User: The target is a DUF2332 domain-containing protein from Actinomycetota.

Target sequence: MPSARDVVAGQARAIAHAWSPPGAPEGWWLTAATFAAIAEHDELLDLAVAVPSDRLPPLLLAAAVGYLAPGTALGRHYPRPGGPQPPRDPGFGAELAAFAREHAPALAALCAGHRYQMNEVGRCADVLPVLATIAAGDHRPLAVVDLGTGAGLTLGLDRYHYTYLAPDGSTRSVGDPASPVRLECPVRTGAPPVPAAVPVVVDRVGVDVEPLDLGDPATHAWLAACVPPEAGAVTRFAAAAELARENPARSVRGDLLAVLTDVVASIPPDVLPCLVDTYVHVFLPPADLERFDRLLDGLGRDVEWVSVDPLVPLGPEGSRTVQGLDVPPEWVADNRDGGVFGVVGRVSVRDGVRTGTVLGRAHPGAAWLDWTG

Starting binder: FLDFMYDYFRSRNDDDDDDDEEFMEELEDFLNKLEKLFDKLDQTTDEDEISRISFSILFMIRIFLHFAYRLR

Modelled complex:
């Protein structure tokens, strides 16, 4: 009979396998070796098993290691922002196990005090065309309200550079060509609207039960440690984090259902509030989804809601969006057959009238976009 | 790994309750989806496709764990 320990080891082995298939990029070696070591060494597995099972134990431990590794001998294996991927070292697993033995109390404390944070700024490329569509139809400047904001990286979306890559090899770009955050969006089908300029955003606010302050060095270091230790990913996160630190946005701590009315009320009446969530809304309990719908309709002003989330209910039987919108039947079939995607949806409230439109779907890691809008 | 996950949750939810049976059916469907992703990953040599599938696997593991523990 499998134990909780067997389950955690299996999770680590699954992640290691996913990062080490035949043909895997050489730069993935450290991620693969880390999770293989977590599965294979008692020093690491014991720490992971002590993590509550709903907190992603292998991922959380890997982040804790990455947080402590700088300034130690182990740290030489980790890429630095703007630097190359350090070379594969077949001794890494044994070295990591020895590191865990030496630092076990500190690793346990980091795991107890933190949550694993997945940050994918590339998802802004799925959102930008929706905001462009909104801005084309409305004279008001936008406010971005990022739901489940975490570190607030989505709030910087108007400061990035975007390149949309059509299937025929043509490209369209928008945003600051000098931006250190440069996002590519492969478009598989359709043509998202790529405006001549990013939409005008005049207010921005993040909402989270636990907003993360990138101005705090320990918080910044933790978020960096959650990034896979791959040179491209590390460099992109560092660029986005630095841009966010240079341009702080306000945040509101709280349950979004409790604070949203006041947050929207704080936006000037001549500014159009745009609520944005990516892979947040689907994790709310069903009763809270219904409460959110009633809250949205009751705000007493024009509002937009942009969502990127899997079909609901979660799993292969998903058939509708979190916004309650129908999708093409071939997407329902694709989801049932193992397809992994989020649906890009827009709900508008204008003069108390709610409308909704499915605009596309996207890979949750921002690796492709299908546009139907 | 997938067989361990199924057997683990089966042993903890082995009731005749209709909700438990629906949960186990949904869990099995999630695990079958992961198995398909791993099969595709092991068969592809294109680096961009490898990257897409590997992220999809990680995303599905995260969703699976949320689903599996949220219902408990």
């Amino acid at each position: 009979m499998p134990s909780a320990r067997d389950v955690v080891a299996g999770q680590a082995r699954a992640i290691a396998h996913a990062w080490s298939p035949p043909g895997a990029p050489e730069g993935w070696w450290l991620t693969a070796a880390t999770f293989a070591a977590i599965a294979e060494h008692d020093e690491l597995l014991d720490l992971a098993v002590a993590v509550p099972s709903d907190r992603l134990p292998p991922l959380l431990l890997a982040a804790a290691v990455g947080y402590l590794a700088p300034g130690t001998a182990l740290g030489r294996h980790y890429p630095r922002p703007g630097g190359p991927q350090p070379p594969r070292d077949p001794g890494f697993g044994a070295e990591l196990a020895a590191f865990a033995r030496e630092h076990a109390p500190a690793l346990a404390a980091l795991c107890a005090g933190h949550r694993y944070q997945m940050n994918e700024v590339g998802r802004c490329a799925d959102v930008l065309p929706v905001l462009a569509t909104i801005a084309a139809g409305d004279h008001r400047p936008l406010a971005v309200v990022d739901l489940g904001t975490g570190a607030g990286l989505t709030l910087g979306l108007d400061r990035y550079h975007y390149t949309y890559l059509a299937p025929d090899g043509s490209t369209r770009s928008v945003g600051d060509p000098a931006s250190p955050v440069r996002l590519e969006c492969p478009v598989r089908t359709g043509a998202p609207p790529v405006p001549a300029a990013v939409p005008v955003v005049v207010d921005r606010v993040g909402v989270d039960v636990e907003p993360l302050d990138l101005g705090d060095p320990a918080t910044h270091a933790w978020l960096a440690a959650c990034v896979p230790p791959e040179a491209g990913a590390v460099t992109r996160f560092a660029a986005a984090a630095e841009l966010a630190r240079e341009n702080p946005a306000r945040s509101v701590r709280g349950d979004l259902l409790a604070v949203l009315t006041d947050v929207v009320a704080s936006i000037p009446p001549d500014v159009l509030p745009c609520l944005v969530d990516t892979y947040v809304h689907v994790f709310l309990p069903p009763a809270d989804l219904e409460r959110f719908d009633r809250l949205l309709d009751g705000l007493g002003r024009d509002v937009e809601w942009v969502s990127v989330d899997p079909l609901v209910p979660l799993g292969p039987e998903g058939s509708r969006t979190v916004q309650g919108l129908d999708v093409p039947p071939e997407w329902v079939a694709d989801n049932r057959d193992g397809g992994v995607f989020g649906v890009v949806g827009r709900v508008s409230v204008r003069d108390g009238v709610r409308t909704g439109t499915v605009l596309g779907r996207a890979h949750p890691g921002a690796a492709w976009l299908d546009w139907t809008g | 790994f997938l067989d361990f996950m199924y057997d683990y949750f089966r042993s903890r939810n082995d009731d005749d309750d209709d909700d438990d049976e629906e949960f186990m059916e949904e869990l099995e469907d999630f695990l079958n989806k992961l198995e398909k992703l791993f099969d595709k990953l092991d068969q592809t040599t294109d680096e961009d496709e490898i990257s897409r599938i590997s992220f999809s696997i990680l995303f599905m593991i995260r969703i699976f764990l949320h689903f599996a523990y949220r219902l408990r």

All structures and outcomes here are model predictions, untested by experiment.

Is K33R with L37Q expected to increase the binder's affinity for the target?

Model: No; a decrease is expected. In the binder's second helix, Lys33 hydrogen-bonds to target Asn335 and the Gly339 backbone, and arginine keeps only the Asn335 bonds. Binder Leu37 rests on target Val340, whereas glutamine bonds to the Gly338 backbone instead. That new bond may not repay the lost contacts, though either change could be responsible. The starting design remains the incumbent.

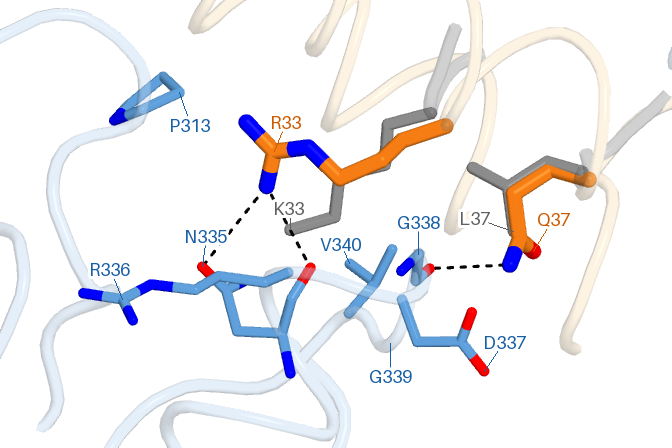
K33R and L37Q beside target Asn335, Gly338, Gly339 and Val340, with old side chains gray, new ones orange and target residues blue. Here and below, any dashes link polar atoms that lie close in one sampled model; the text goes by what most predictions agree on, which may be fewer bonds.

User: What does R52E do to binding?

Model: It strengthens predicted binding. In the binder's third helix, Arg52 touches target Ala367 and bonds to His363 through its own backbone. Glutamate keeps both, lies against His363 and Trp368, and hydrogen-bonds to Trp368. A carboxylate can accept a bond from tryptophan's ring NH, which arginine cannot, and this plausibly explains the gain. This mutant becomes the incumbent.

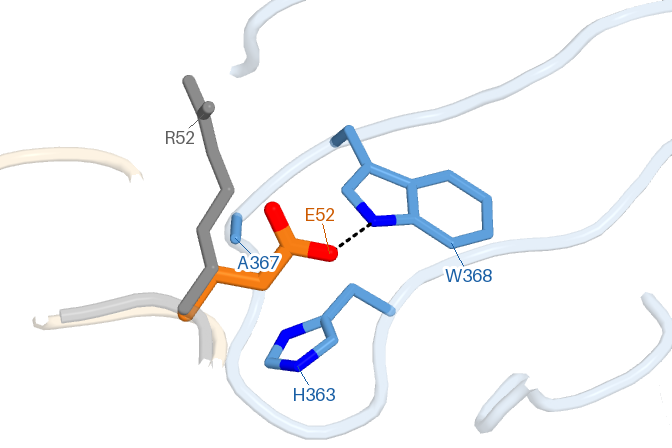
R52E with target His363, Ala367 and Trp368.

User: Is binding lost with F1L and S51D?

Model: No, it's predicted to be preserved. At the binder's tip, Phe1 covers target Gly10, Gln11 and Ala14, and the smaller leucine lets go of Gln11 alone. In the third helix, aspartate meets target Trp28 as Ser51 does. Neither the ring nor the hydroxyl seems essential, and the incumbent stays.

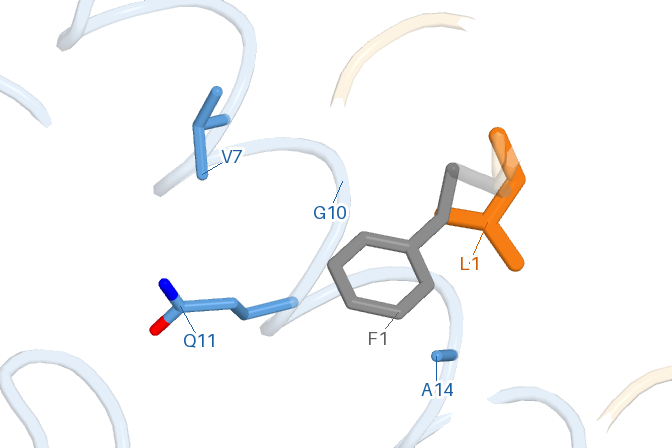
F1L with target Gly10, Gln11 and Ala14.

User: Is binding gained or reduced with F4M and S11F?

Model: Neither; it's essentially unchanged in the prediction. Both sit in the binder's first helix. Phe4 touches target Pro2, and flexible methionine also reaches Asp6 and Val7. Phenylalanine at 11 meets target Met1, just as serine does. Extra contact near the target's N-terminus appears to be worth little, and neither change is kept.

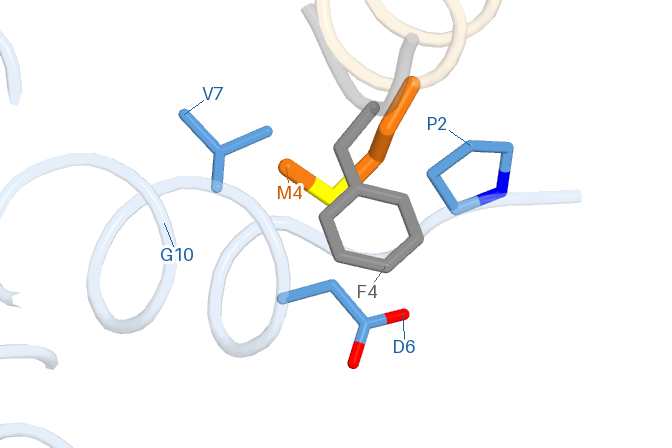
F4M with target Pro2, Asp6 and Val7.

User: Does D7Y compromise binding relative to the incumbent?

Model: No, it's predicted to match it. Asp7, in the binder's first helix, lies against target Pro2, and so does tyrosine. Aromatic rings often stack well on proline, but this one finds no further partner and brings no evident benefit. Asp7 stays.

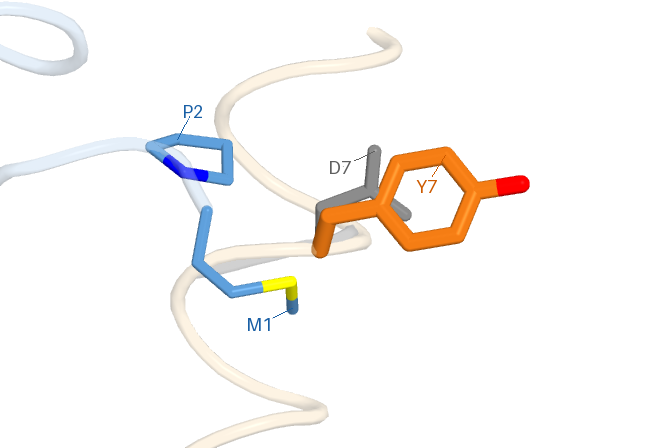
D7Y with target Met1 and Pro2.

User: Does F4L with L58E make the binder–target association less stable?

Model: No, predicted stability is about the same. Leucine at binder position 4 keeps target Pro2 and adds Asp6 and Val7. Leu58, in the third helix, nestles among target Ile15, Trp19, Leu59 and Met118, and glutamate trades all that for a hydrogen bond to Trp19. A charge in such greasy surroundings is usually costly. The new bond or F4L might compensate, but the contacts don't settle it. The incumbent stands.

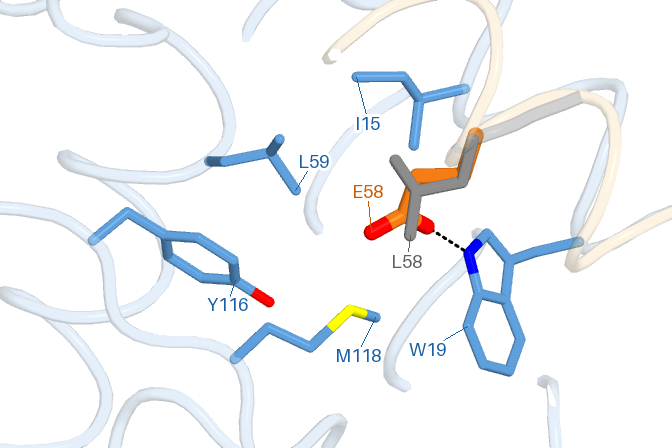
L58E with target Ile15, Trp19, Leu59 and Met118.

User: Are I50M and F67K expected to increase affinity?

Model: Yes, an increase is expected. Both lie in the binder's third helix. Methionine meets target Gly23 and Trp28, as Ile50 does. Phe67 only grazes target Leu314, and lysine only grazes Pro313. Elsewhere, binder Asp42, Ile63 and Arg70 pick up target Pro22, Val282 and Asp54, respectively, while binder Ser54 loses its bond to the target's Ala18 backbone. Lysine may suit a little-buried position better than phenylalanine, but the contacts offer no clear explanation, and neither change can be credited alone. Both join R52E in the new incumbent.

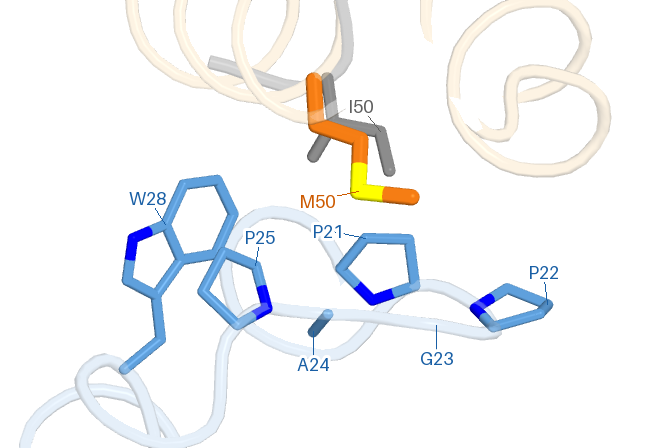
I50M with target Gly23, Pro25 and Trp28.

User: What do D7Y and D42F do to binding together?

Model: Nothing notable; predicted binding holds steady. Binder Tyr7 again just keeps the contact with target Pro2. In the second helix, Asp42 hydrogen-bonds to target His17 and touches Pro22. Phenylalanine gives up the bond but spreads over His17, Pro21 and Pro22, perhaps an even trade. Neither change is carried forward.

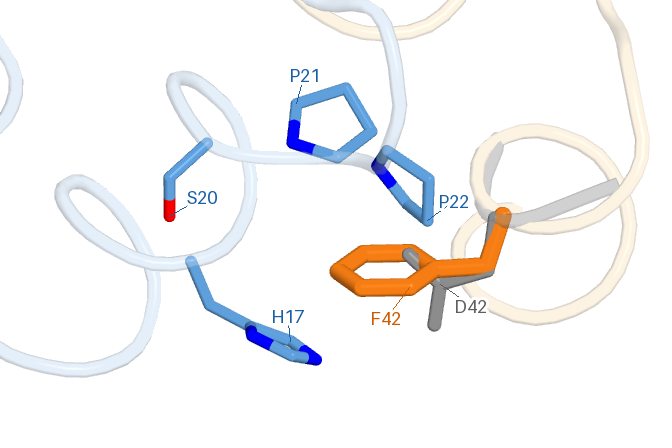
D42F with target His17, Pro21 and Pro22.

User: Is binding lost with L41M and D42E?

Model: Yes, predicted binding declines. In the binder's second helix, methionine keeps Leu41's contacts with target Ala18 and Pro21 and adds Trp28. Glutamate keeps Asp42's bond to His17 but leaves Pro22. Meanwhile, binder Ser54 and Ile57 come away from target Ala18, and binder Phe38 from His17. The longer side chains may disturb a close fit, though their separate effects are unknown. The incumbent stays.

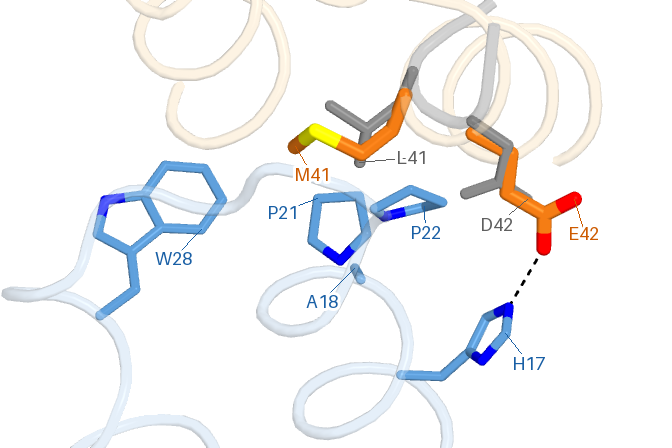
L41M and D42E with target His17, Ala18, Pro21, Pro22 and Trp28.

User: Is binding gained or reduced with D42F alone?

Model: Neither; no real change is predicted. The ring again replaces the hydrogen bond to target His17 with packing across His17, Pro21 and Pro22, and binder Met50 slips off target Trp28. The bond therefore seems replaceable when a ring covers the same patch. Asp42 is retained.

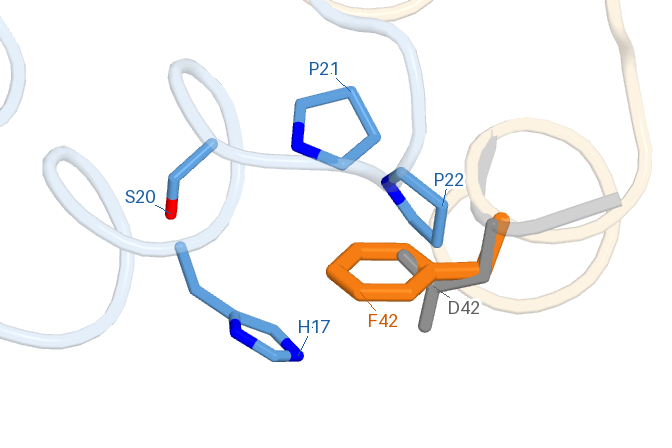
D42F with target His17, Pro21 and Pro22.

User: Does Y69H compromise binding relative to the incumbent?

Model: Yes, the prediction is that it does. Near the end of the binder's third helix, Tyr69 lies across target Ser53 and Asp54, while histidine reaches only Asp54. Neighboring binder Arg70 also loses its salt bridge to Asp54, although it escapes the like charge of target Arg115. Tyrosine's larger ring probably helps seat this end of the helix, and Tyr69 stays.

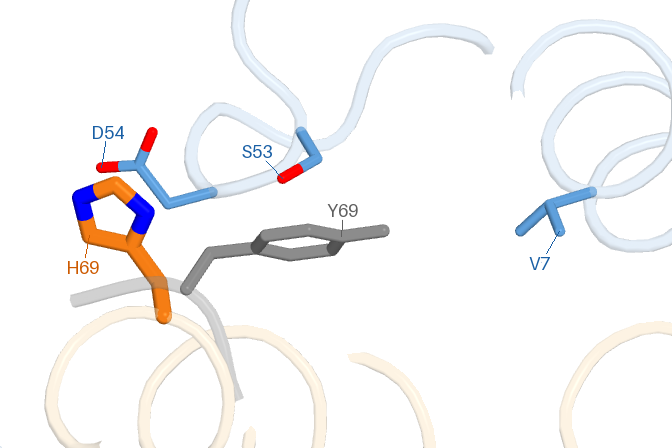
Y69H with target Ser53 and Asp54.

User: Does F4L with S51E make the association less stable?

Model: No, it's modelled as about equally stable. Leucine touches target Pro2 and Asp6, as binder Phe4 does in the incumbent. Binder Ser51 now only skims target Trp28, and the longer glutamate rests against it without forming a hydrogen bond. Both positions again look tolerant, and the incumbent is unchanged.

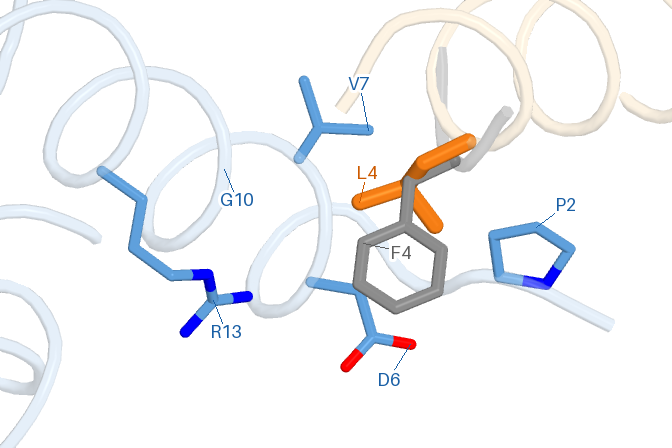
F4L with target Pro2, Asp6 and Val7.

User: Is R62I with Y69N expected to increase affinity?

Model: No; a decrease is expected. In the binder's third helix, Arg62 stretches along target Leu56, Met118 and Phe283. The shorter, branched isoleucine keeps Leu56 and finds Leu59 but misses the other two. Asparagine at 69 loses target Ser53, as histidine does, and binder Arg70 again loses packing against Asp54. Replacing tyrosine could account for the decline, so the cost of R62I itself is uncertain. Neither change is kept.

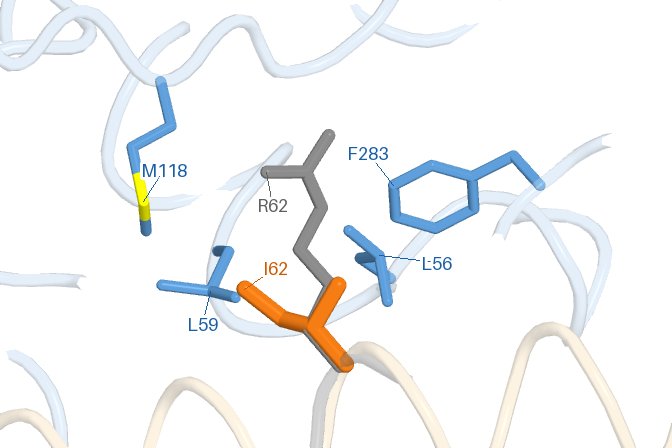
R62I with target Leu56, Leu59, Met118 and Phe283.

User: Which design is best overall?

Model: The one carrying I50M, R52E and F67K. Its predicted binding is far better than the starting design's, and its interface is modelled with confidence.

Final binder: FLDFMYDYFRSRNDDDDDDDEEFMEELEDFLNKLEKLFDKLDQTTDEDEMSEISFSILFMIRIFLHKAYRLR

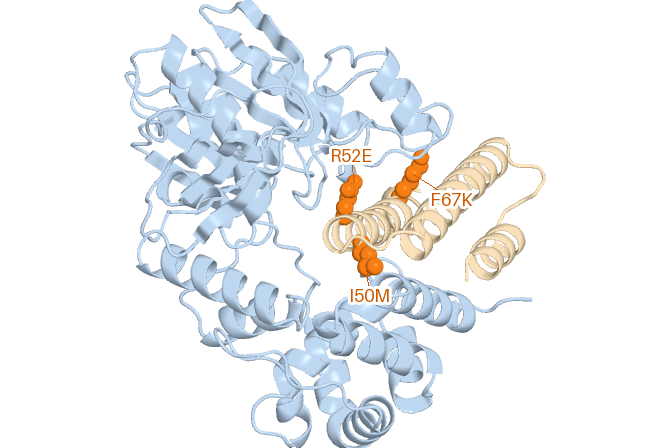
The final complex, with the target pale blue, the binder pale orange and side chains that differ from the start as orange spheres.

User: What does this target want from a binder?

Model: The binder's third helix carries most of the modelled interface. The predictions favor glutamate at 52, accepting a hydrogen bond from target Trp368, and tyrosine at 69, spanning target Ser53 and Asp54. They favor Met50 and Lys67 as a pair. Between these positions, binder Phe55, Phe59 and Ile63 supply hydrophobic packing around target Pro364, Tyr279 and Phe283, though their importance is inferred from contacts alone. Binder Leu58 fills a hydrophobic patch, yet glutamate is tolerated there alongside F4L.

In the second helix, the predictions favor keeping Lys33 by target Asn335 and leucines at 37 and 41, with either aspartate or phenylalanine at 42 against target His17. Binder positions 1, 4, 7, 11 and 51 accept the alternatives tried without benefit.

The predictions argue against a smaller polar residue at 69, and against the pairs K33R with L37Q, L41M with D42E, and R62I with Y69N. They also give little reason to add bulk near the target's N-terminus.